# Mutating a nanobody against ribosomal protein bS20

The target is small ribosomal subunit protein bS20 from Chloroflexota: MPSRKAARQSVKRYRRNQSVRRTTRTAIAGARRAVASGNEEVAEPAIRSAISLLDKAVKKGVLHKNNASRRKARLEARLNQIKN

The starting nanobody is: QVQLVESGGGLVQAGGSLRLSCVVSGSSLDDKMLGWYRQAPGKQRELVAAIFPGDTTSYVDSVKGRFTISKDNAKKTVYLQMNSLKPEDTADYFCNLLDFGRGLRGVWGQGTQVTVSS

Folding the sequences together gives this model.
């Protein structure tokens, strides 16, 4: 069986990973709501925040890069529409 | 139940500084889009600063370089550092979510008055 140290580290990683996933999902949903509201001043930075969190989640190994790439592409398309 | 309590306002000379605080009870700040709003007499409430997940910030042009929004997740507190204050910054200041009609749904604190004398 794993040591007490290895078990504690595994629980810490699991909880961090769940927090990262939740924060990323919330940022994506918030960015979509900001776009739908028509408030351009906050929509662009909200999208950039969500994209940044997706990239960080991939680097941390918390999110598969294919999932993140799909979500980023959708957000980037919305950002380009706002800028145009 | 979520509550918002703003504090730190007061009377200050032009060019001065104030730090506003907003304590949010009943919710975590970690994954929220949060903002400071202000309302001058006879005007509509306007967003002046926002902070997003991952600590990205946004400001209206009239306060860029003078105001800084920040938060402390452990204290459930949102801050607005206001430097180089001008008489046109005189208003009641409020904090809230940038949830666009979701989340708190029009729940506001009492605000904190900032008066900038020339």
């Amino acid at each position: 069986m794993p040591s007490r140290k290895a078990a504690r580290q595994s629980v810490k990683r699991y909880r961090r990973n769940q927090s990262v996933r939740r924060t990323t999902r919330t940022a994506i949903a918030g960015a979509r709501r900001a776009v739908a509201s028509g408030n351009e001043e906050v929509a662009e930075p909200a999208i950039r925040s969500a994209i940044s969190l997706l990239d960080k989640a991939v680097k941390k190994g918390v999110l598969h890069k294919n999932n993140a790439s799909r979500r980023k592409a959708r957000l980037e398309a919305r950002l380009n529409q706002i800028k145009n | 139940q979520v509550q918002l309590v703003e504090s730190g306002g007061g009377l200050v000379q032009a060019g001065g500084s104030l730090r506003l605080s907003c304590v949010v009870s009943g919710s975590s700040l970690d994954d929220k889009m949060l903002g400071w709003y202000r309302q001058a007499p006879g005007k509509q409430r306007e967003l002046v600063a926002a902070i997003f997940p991952g600590d990205t910030t946004s400001y209206v042009d009239s306060v860029k370089g003078r105001f800084t929004i920040s938060k402390d997740n452990a204290k459930k507190t949102v801050y607005l550092q206001m430097n180089s204050l001008k008489p046109e910054d005189t208003a009641d200041y409020f904090c809230n979510l940038l949830d666009f009609g979701r989340g708190l749904r029009g729940v506001w604190g009492q605000g904190t008055q900032v008066t900038v004398s020339s």

The site is helical, spanning target Thr23 to Ala34 and Glu41 to Lys56. At the start, binder Asp31 in CDR1 forms a salt bridge with neighboring target Arg22. Binder Phe52 in CDR2 covers target Val42, Pro45, Ala46 and Ser49, while Phe100 in CDR3 lies against target Arg33, Ala34, Ser37 and Val42.

Numbering is sequential along each chain, and all mutations are in the binder. Nothing here is measured: every structure and outcome is a prediction.

## Mutant 1

Does Asp31Glu + Gly103Pro compromise binding?

Result: Yes, predicted binding drops sharply. Glutamate keeps the charge that pairs with target Arg22 but is longer, while Gly103 in CDR3 has no lasting contact to lose. The mutant cannot be placed reliably, so the cause is unclear.

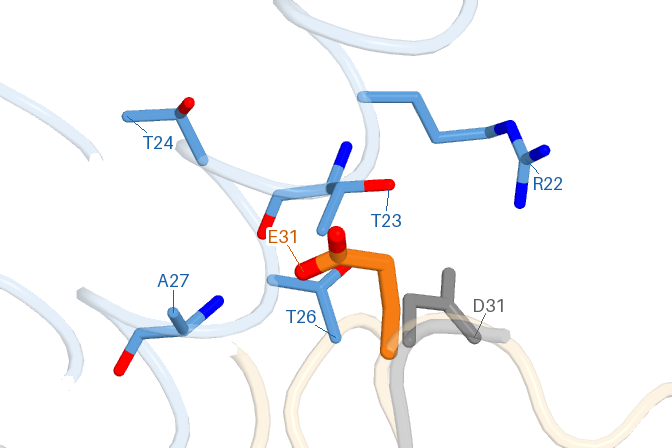
Asp31Glu, overlaid on the earlier pose, near target Arg22 and Thr26, with the old side chain gray, the new one orange and target residues blue. Each close-up shows one of several predicted models, with close polar atoms joined by dashes; a bond that most other predictions lack is treated as absent in the text.

## Mutant 2

Is Leu98Glu + Gly103Pro predicted to strengthen or weaken binding?

Result: To strengthen it, and both mutations carry forward. Leu98 in CDR3 only grazes target Val42, and neither new residue makes steady contact. Instead the pose shifts: binder Met33 moves from target Gly30 to Val42, Phe52 leaves Val42, Pro53 leaves Ala27, and Phe100 gains Gly30 and Ala46. A reshaped CDR3 may be responsible.

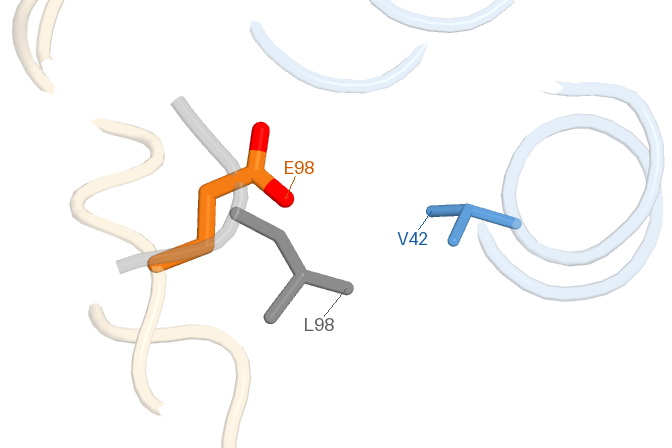
Leu98Glu beside target Val42.

## Mutant 3

What's the verdict on Asp31Glu + Thr57Ile + Gly106Ser?

Result: Unfavorable, with much weaker predicted binding and no dependable pose. Of the replaced residues, only Asp31 holds the target, through Arg22. That makes its mutation a suspect, though the others could disturb CDR2 or CDR3.

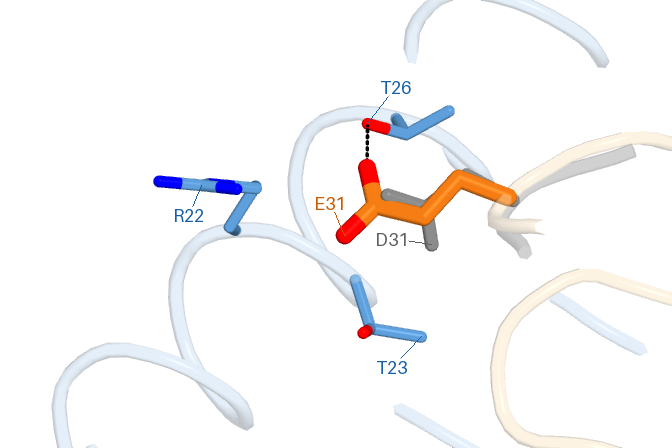
Asp31Glu near target Arg22, Thr23 and Thr26.

## Mutant 4

Does Met33Val + Phe52Tyr compromise binding?

Result: Yes, severely, in the prediction. Tyr52 covers target Pro45, Ala46 and Ser49 just as phenylalanine does, but the shorter Val33 in CDR1 loses target Val42. Added contacts from binder Phe100 and Pro103 do not compensate. Lost hydrophobic reach or a poorly accommodated hydroxyl could explain this.

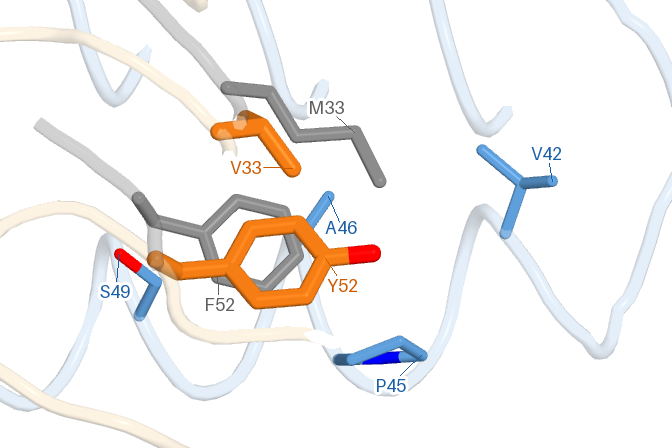
Met33Val + Phe52Tyr against target Val42, Pro45, Ala46 and Ser49.

## Mutant 5

Should Asp99Asn + Gly101Asn + Arg102Tyr strengthen or weaken binding?

Result: These CDR3 mutations are predicted to strengthen it, and all carry forward. Where glycine only brushes the target, Asn101 rests on Thr26 and hydrogen-bonds to it, a plausible source of the gain. Position 99 loses a faint contact with target Arg33, and position 102 keeps one. Binder Pro53 regains target Ala27, while Thr56 leaves Ser49 and Phe100 leaves Ala46.

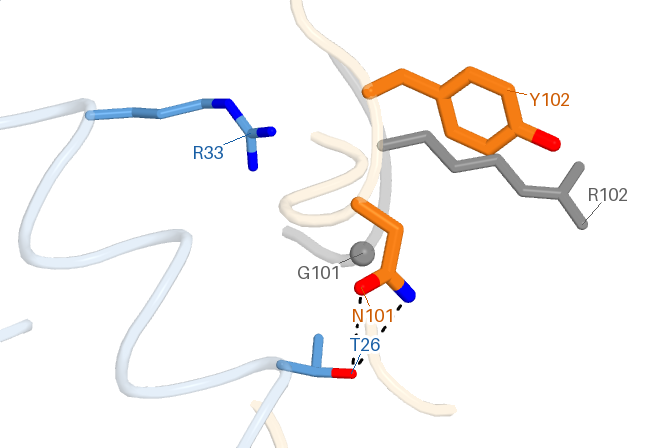
Gly101Asn + Arg102Tyr near target Thr26 and Arg33.

## Mutant 6

How does Asp31Glu + Asn101Gly + Tyr102Arg fare?

Result: Poorly; predicted binding is far weaker, with no trustworthy pose. Glycine removes the amide that bonds to target Thr26. The mutant also alters Asp31, which now engages both target Arg22 and Thr23, so either change could matter.

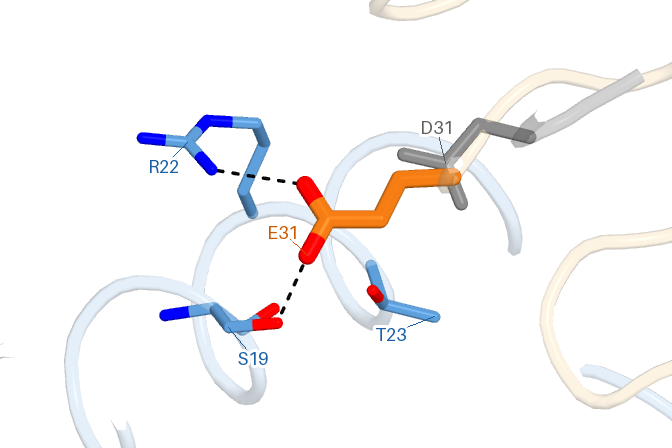
Asp31Glu near target Ser19, Arg22 and Thr23.

## Mutant 7

Does Asn99Asp + Asn101Gly compromise binding?

Result: Yes, a large loss is predicted. Position 99 makes no steady contact in either form. Gly101 merely skims target Thr26, Ala29 and Arg33, so the missing hydrogen bond to Thr26 is the likelier cause.

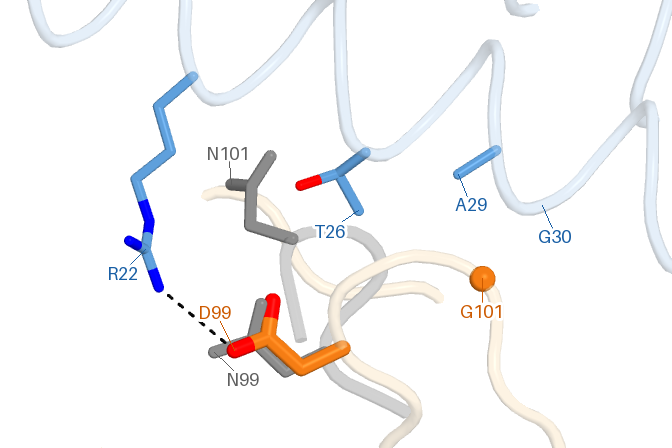
Asn99Asp + Asn101Gly, with the old binder overlaid on the new pose, near target Thr26, Ala29 and Gly30.

## Mutant 8

Is Asp31Glu + Asn99Asp expected to strengthen or weaken binding?

Result: To weaken it greatly, leaving the pose uncertain. Asn101 remains, so it is not sufficient alone. Glutamate may fit target Arg22 and Thr23 less well in this design, or the added charge at 99 may unsettle CDR3.

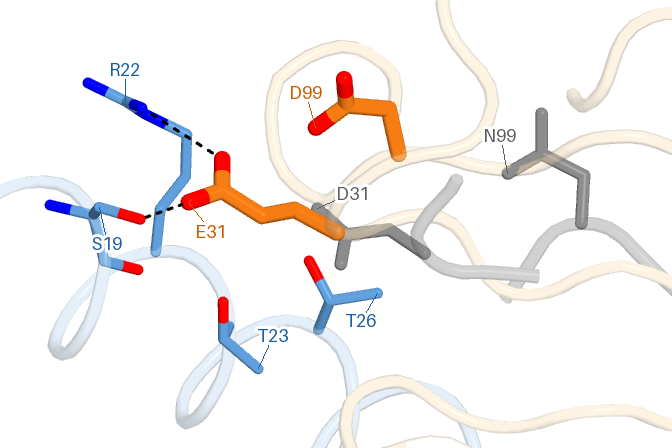
Asp31Glu + Asn99Asp with target Arg22, Thr23 and Thr26.

## Mutant 9

What's the verdict on Asn101Gly + Arg105Pro?

Result: Unfavorable; predicted binding falls steeply and no credible pose emerges. The side chain that bonds to target Thr26 is gone again. Arg105 has no stable contact, although proline could constrain CDR3.

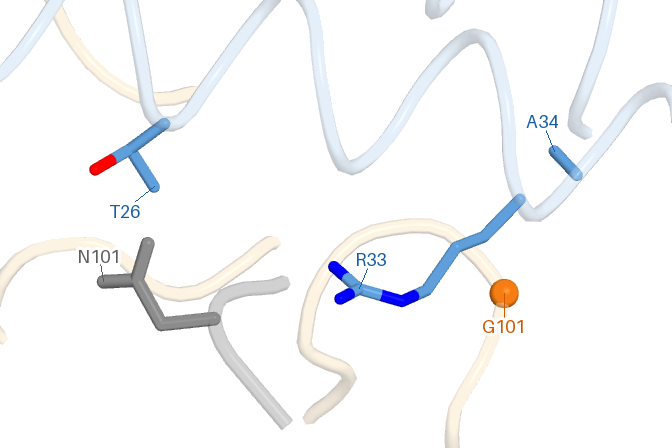
Asn101Gly, overlaid on the earlier pose, near target Thr26, Arg33 and Ala34.

## Mutant 10

Does Asp31Gly + Phe100Asn + Tyr102Phe compromise binding?

Result: Yes, heavily, and the prediction yields no reliable placement. Phe100 lies over target Thr26 and Gly30, with its backbone bonded to Arg33. A helical glycine leaves room for a ring, which small, polar asparagine probably cannot fill. Gly31 also gives up the side chain that binds target Arg22 and Thr23.

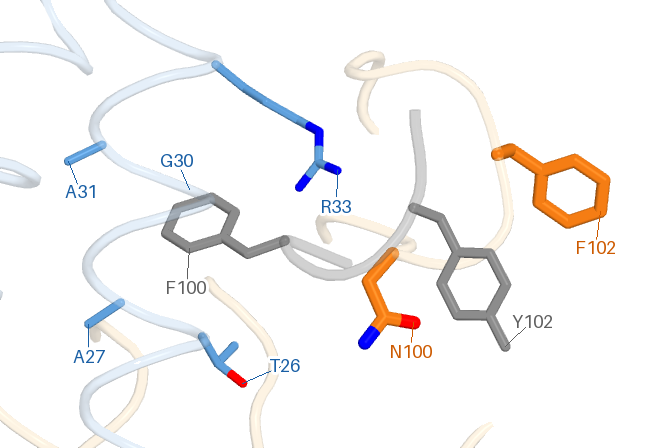
Phe100Asn + Tyr102Phe, overlaid on the earlier pose, near target Thr26, Gly30 and Arg33.

## Mutant 11

Should Asp31Leu + Pro53Asn + Phe100Asn strengthen or weaken binding?

Result: Much weaker binding is predicted, without a settled pose. Leucine cannot reproduce the polar bonds of Asp31. Asparagines replace nonpolar rings at 53, against target Thr26 and Ala27, and at 100, over Gly30. Any of these could be costly.

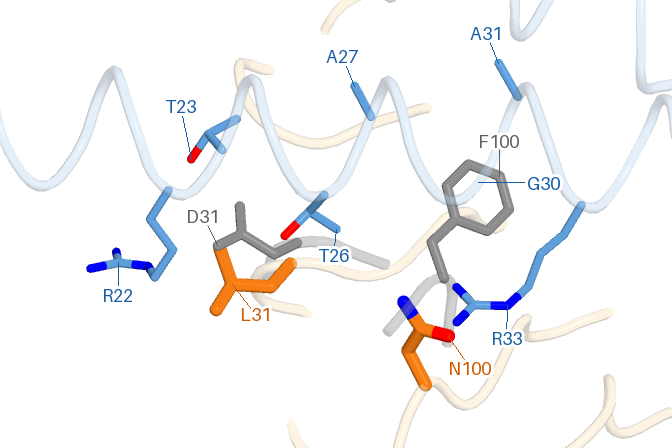
Asp31Leu + Phe100Asn, overlaid on the earlier pose, near target Arg22, Thr26 and Gly30.

## Mutant 12

How does Asp31Ser + Gly54His + Pro103Glu fare?

Result: Poorly, with far weaker predicted binding and an unresolved pose. Serine cannot form the salt bridge to target Arg22. Histidine may crowd target Thr23 and Leu53, which Gly54 in CDR2 just reaches, and losing Pro103 may loosen CDR3.

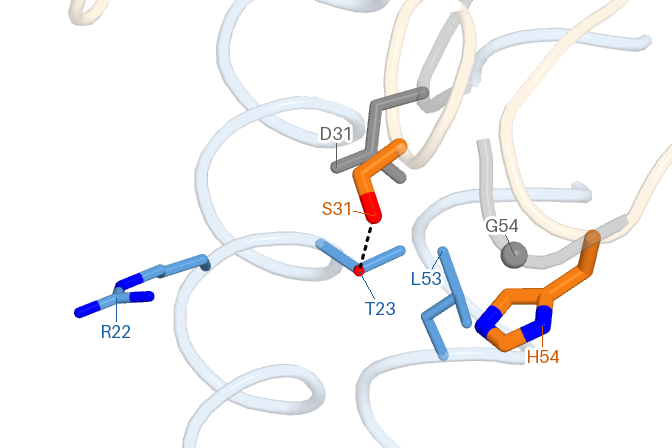
Asp31Ser + Gly54His near target Arg22, Thr23 and Leu53.

## Mutant 13

Does Pro53Ile + Asn101Arg compromise binding?

Result: Yes, a steep decline is predicted, and the placement is unreliable. Both original residues touch target Thr26. Isoleucine may change the CDR2 turn, while arginine brings length and positive charge to a surface already bearing Arg22 and Arg33.

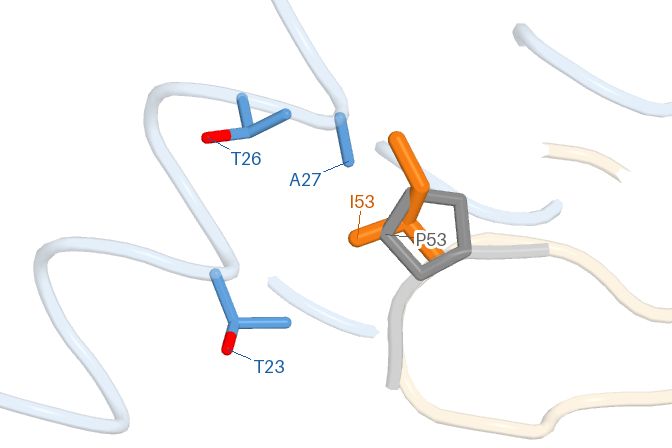
Pro53Ile near target Thr23, Thr26 and Ala27.

## Mutant 14

Is Asp31Asn + Tyr102Arg predicted to strengthen or weaken binding?

Result: To strengthen it, and both mutations carry forward. Asn31 gives up target Arg22 and Thr23 to sit against Thr26 and hydrogen-bond with it, so the salt bridge appears dispensable. Arg102, like tyrosine, only grazes target Arg33. Binder Phe100 regains target Ala46 and Leu104 gains Ala34, suggesting a snugger fit, though neither mutation can be credited alone.

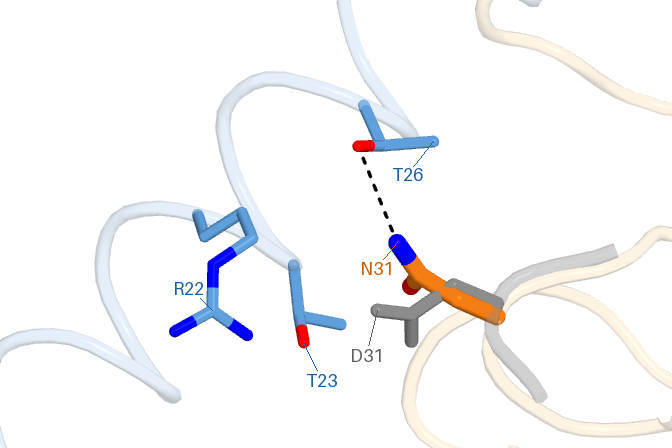
Asp31Asn near target Arg22, Thr23 and Thr26.

## Mutant 15

What's the verdict on Asn31Glu + Asn99Asp + Arg105Pro?

Result: Indifferent; predicted binding hardly changes, and the best design so far stays. Glu31 keeps the hydrogen bond to target Thr26 and adds one to Thr23. Asp99 brushes target Arg33, Pro105 makes no lasting contact, and binder Leu104 loses Arg33 and Ala34. All three new residues appear in earlier, much poorer mutants, so their effects seem to depend on context.

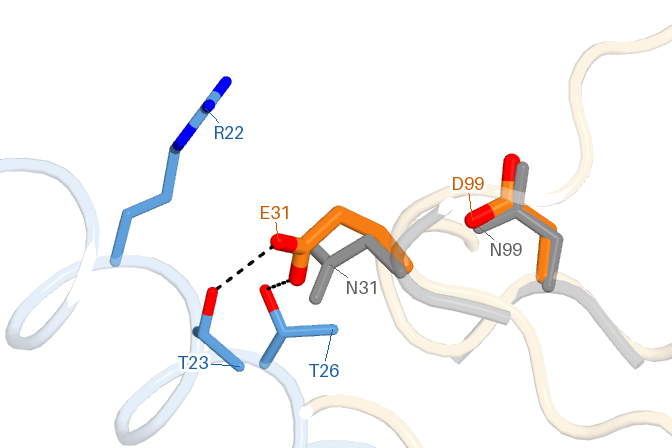
Asn31Glu + Asn99Asp with target Arg22, Thr23 and Thr26.

## Mutant 16

Does Phe52Leu + Pro53Ile compromise binding?

Result: Yes, predicted binding is far weaker, with no convincing pose. Leucine lacks the flat ring that spans target Pro45, Ala46 and Ser49, and isoleucine replaces the rigid proline against Thr26 and Ala27. Hydrophobicity alone seems insufficient here.

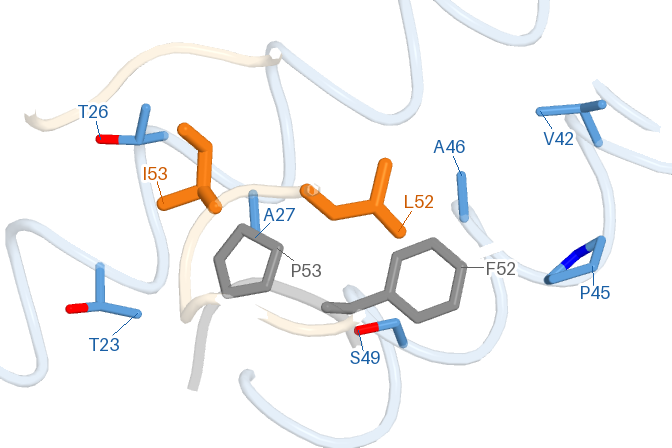
Phe52Leu + Pro53Ile near target Thr26, Ala27, Pro45, Ala46 and Ser49.

## The final design

The best design overall is mutant 14: QVQLVESGGGLVQAGGSLRLSCVVSGSSLDNKMLGWYRQAPGKQRELVAAIFPGDTTSYVDSVKGRFTISKDNAKKTVYLQMNSLKPEDTADYFCNLENFNRPLRGVWGQGTQVTVSS

It carries Asp31Asn + Leu98Glu + Asp99Asn + Gly101Asn + Gly103Pro, with Arg102 restored. It is predicted to bind far better than the start, through a confidently modelled interface.

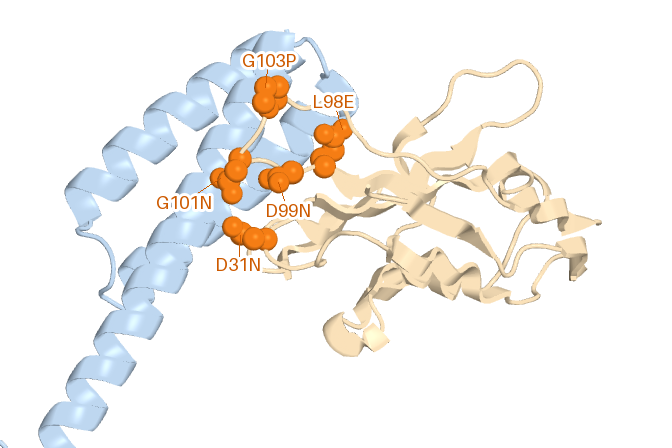
The final complex, with the target pale blue, the binder pale orange and side chains that differ from the start as orange spheres.

## What this target wants

The predictions favor hydrogen-bonding side chains around target Thr26: asparagine at binder 101 and at 31, where glutamate also serves in one setting.

They favor rings on the helices' small residues: binder Phe52 over target Pro45, Ala46 and Ser49, Pro53 against Thr26 and Ala27, and Phe100 over Thr26, Gly30 and Ala46. Binder Met33 reaches target Val42, and Leu104 covers Arg33 and Ala34. Binder Thr56 hydrogen-bonds to target Ser49, and framework Leu47 to Glu41 through its backbone.

The predictions argue against removing Asn101, shortening Met33, or replacing Phe52, Pro53 or Phe100. Because every mutant combines mutations, these cautions remain inferences about the individual positions.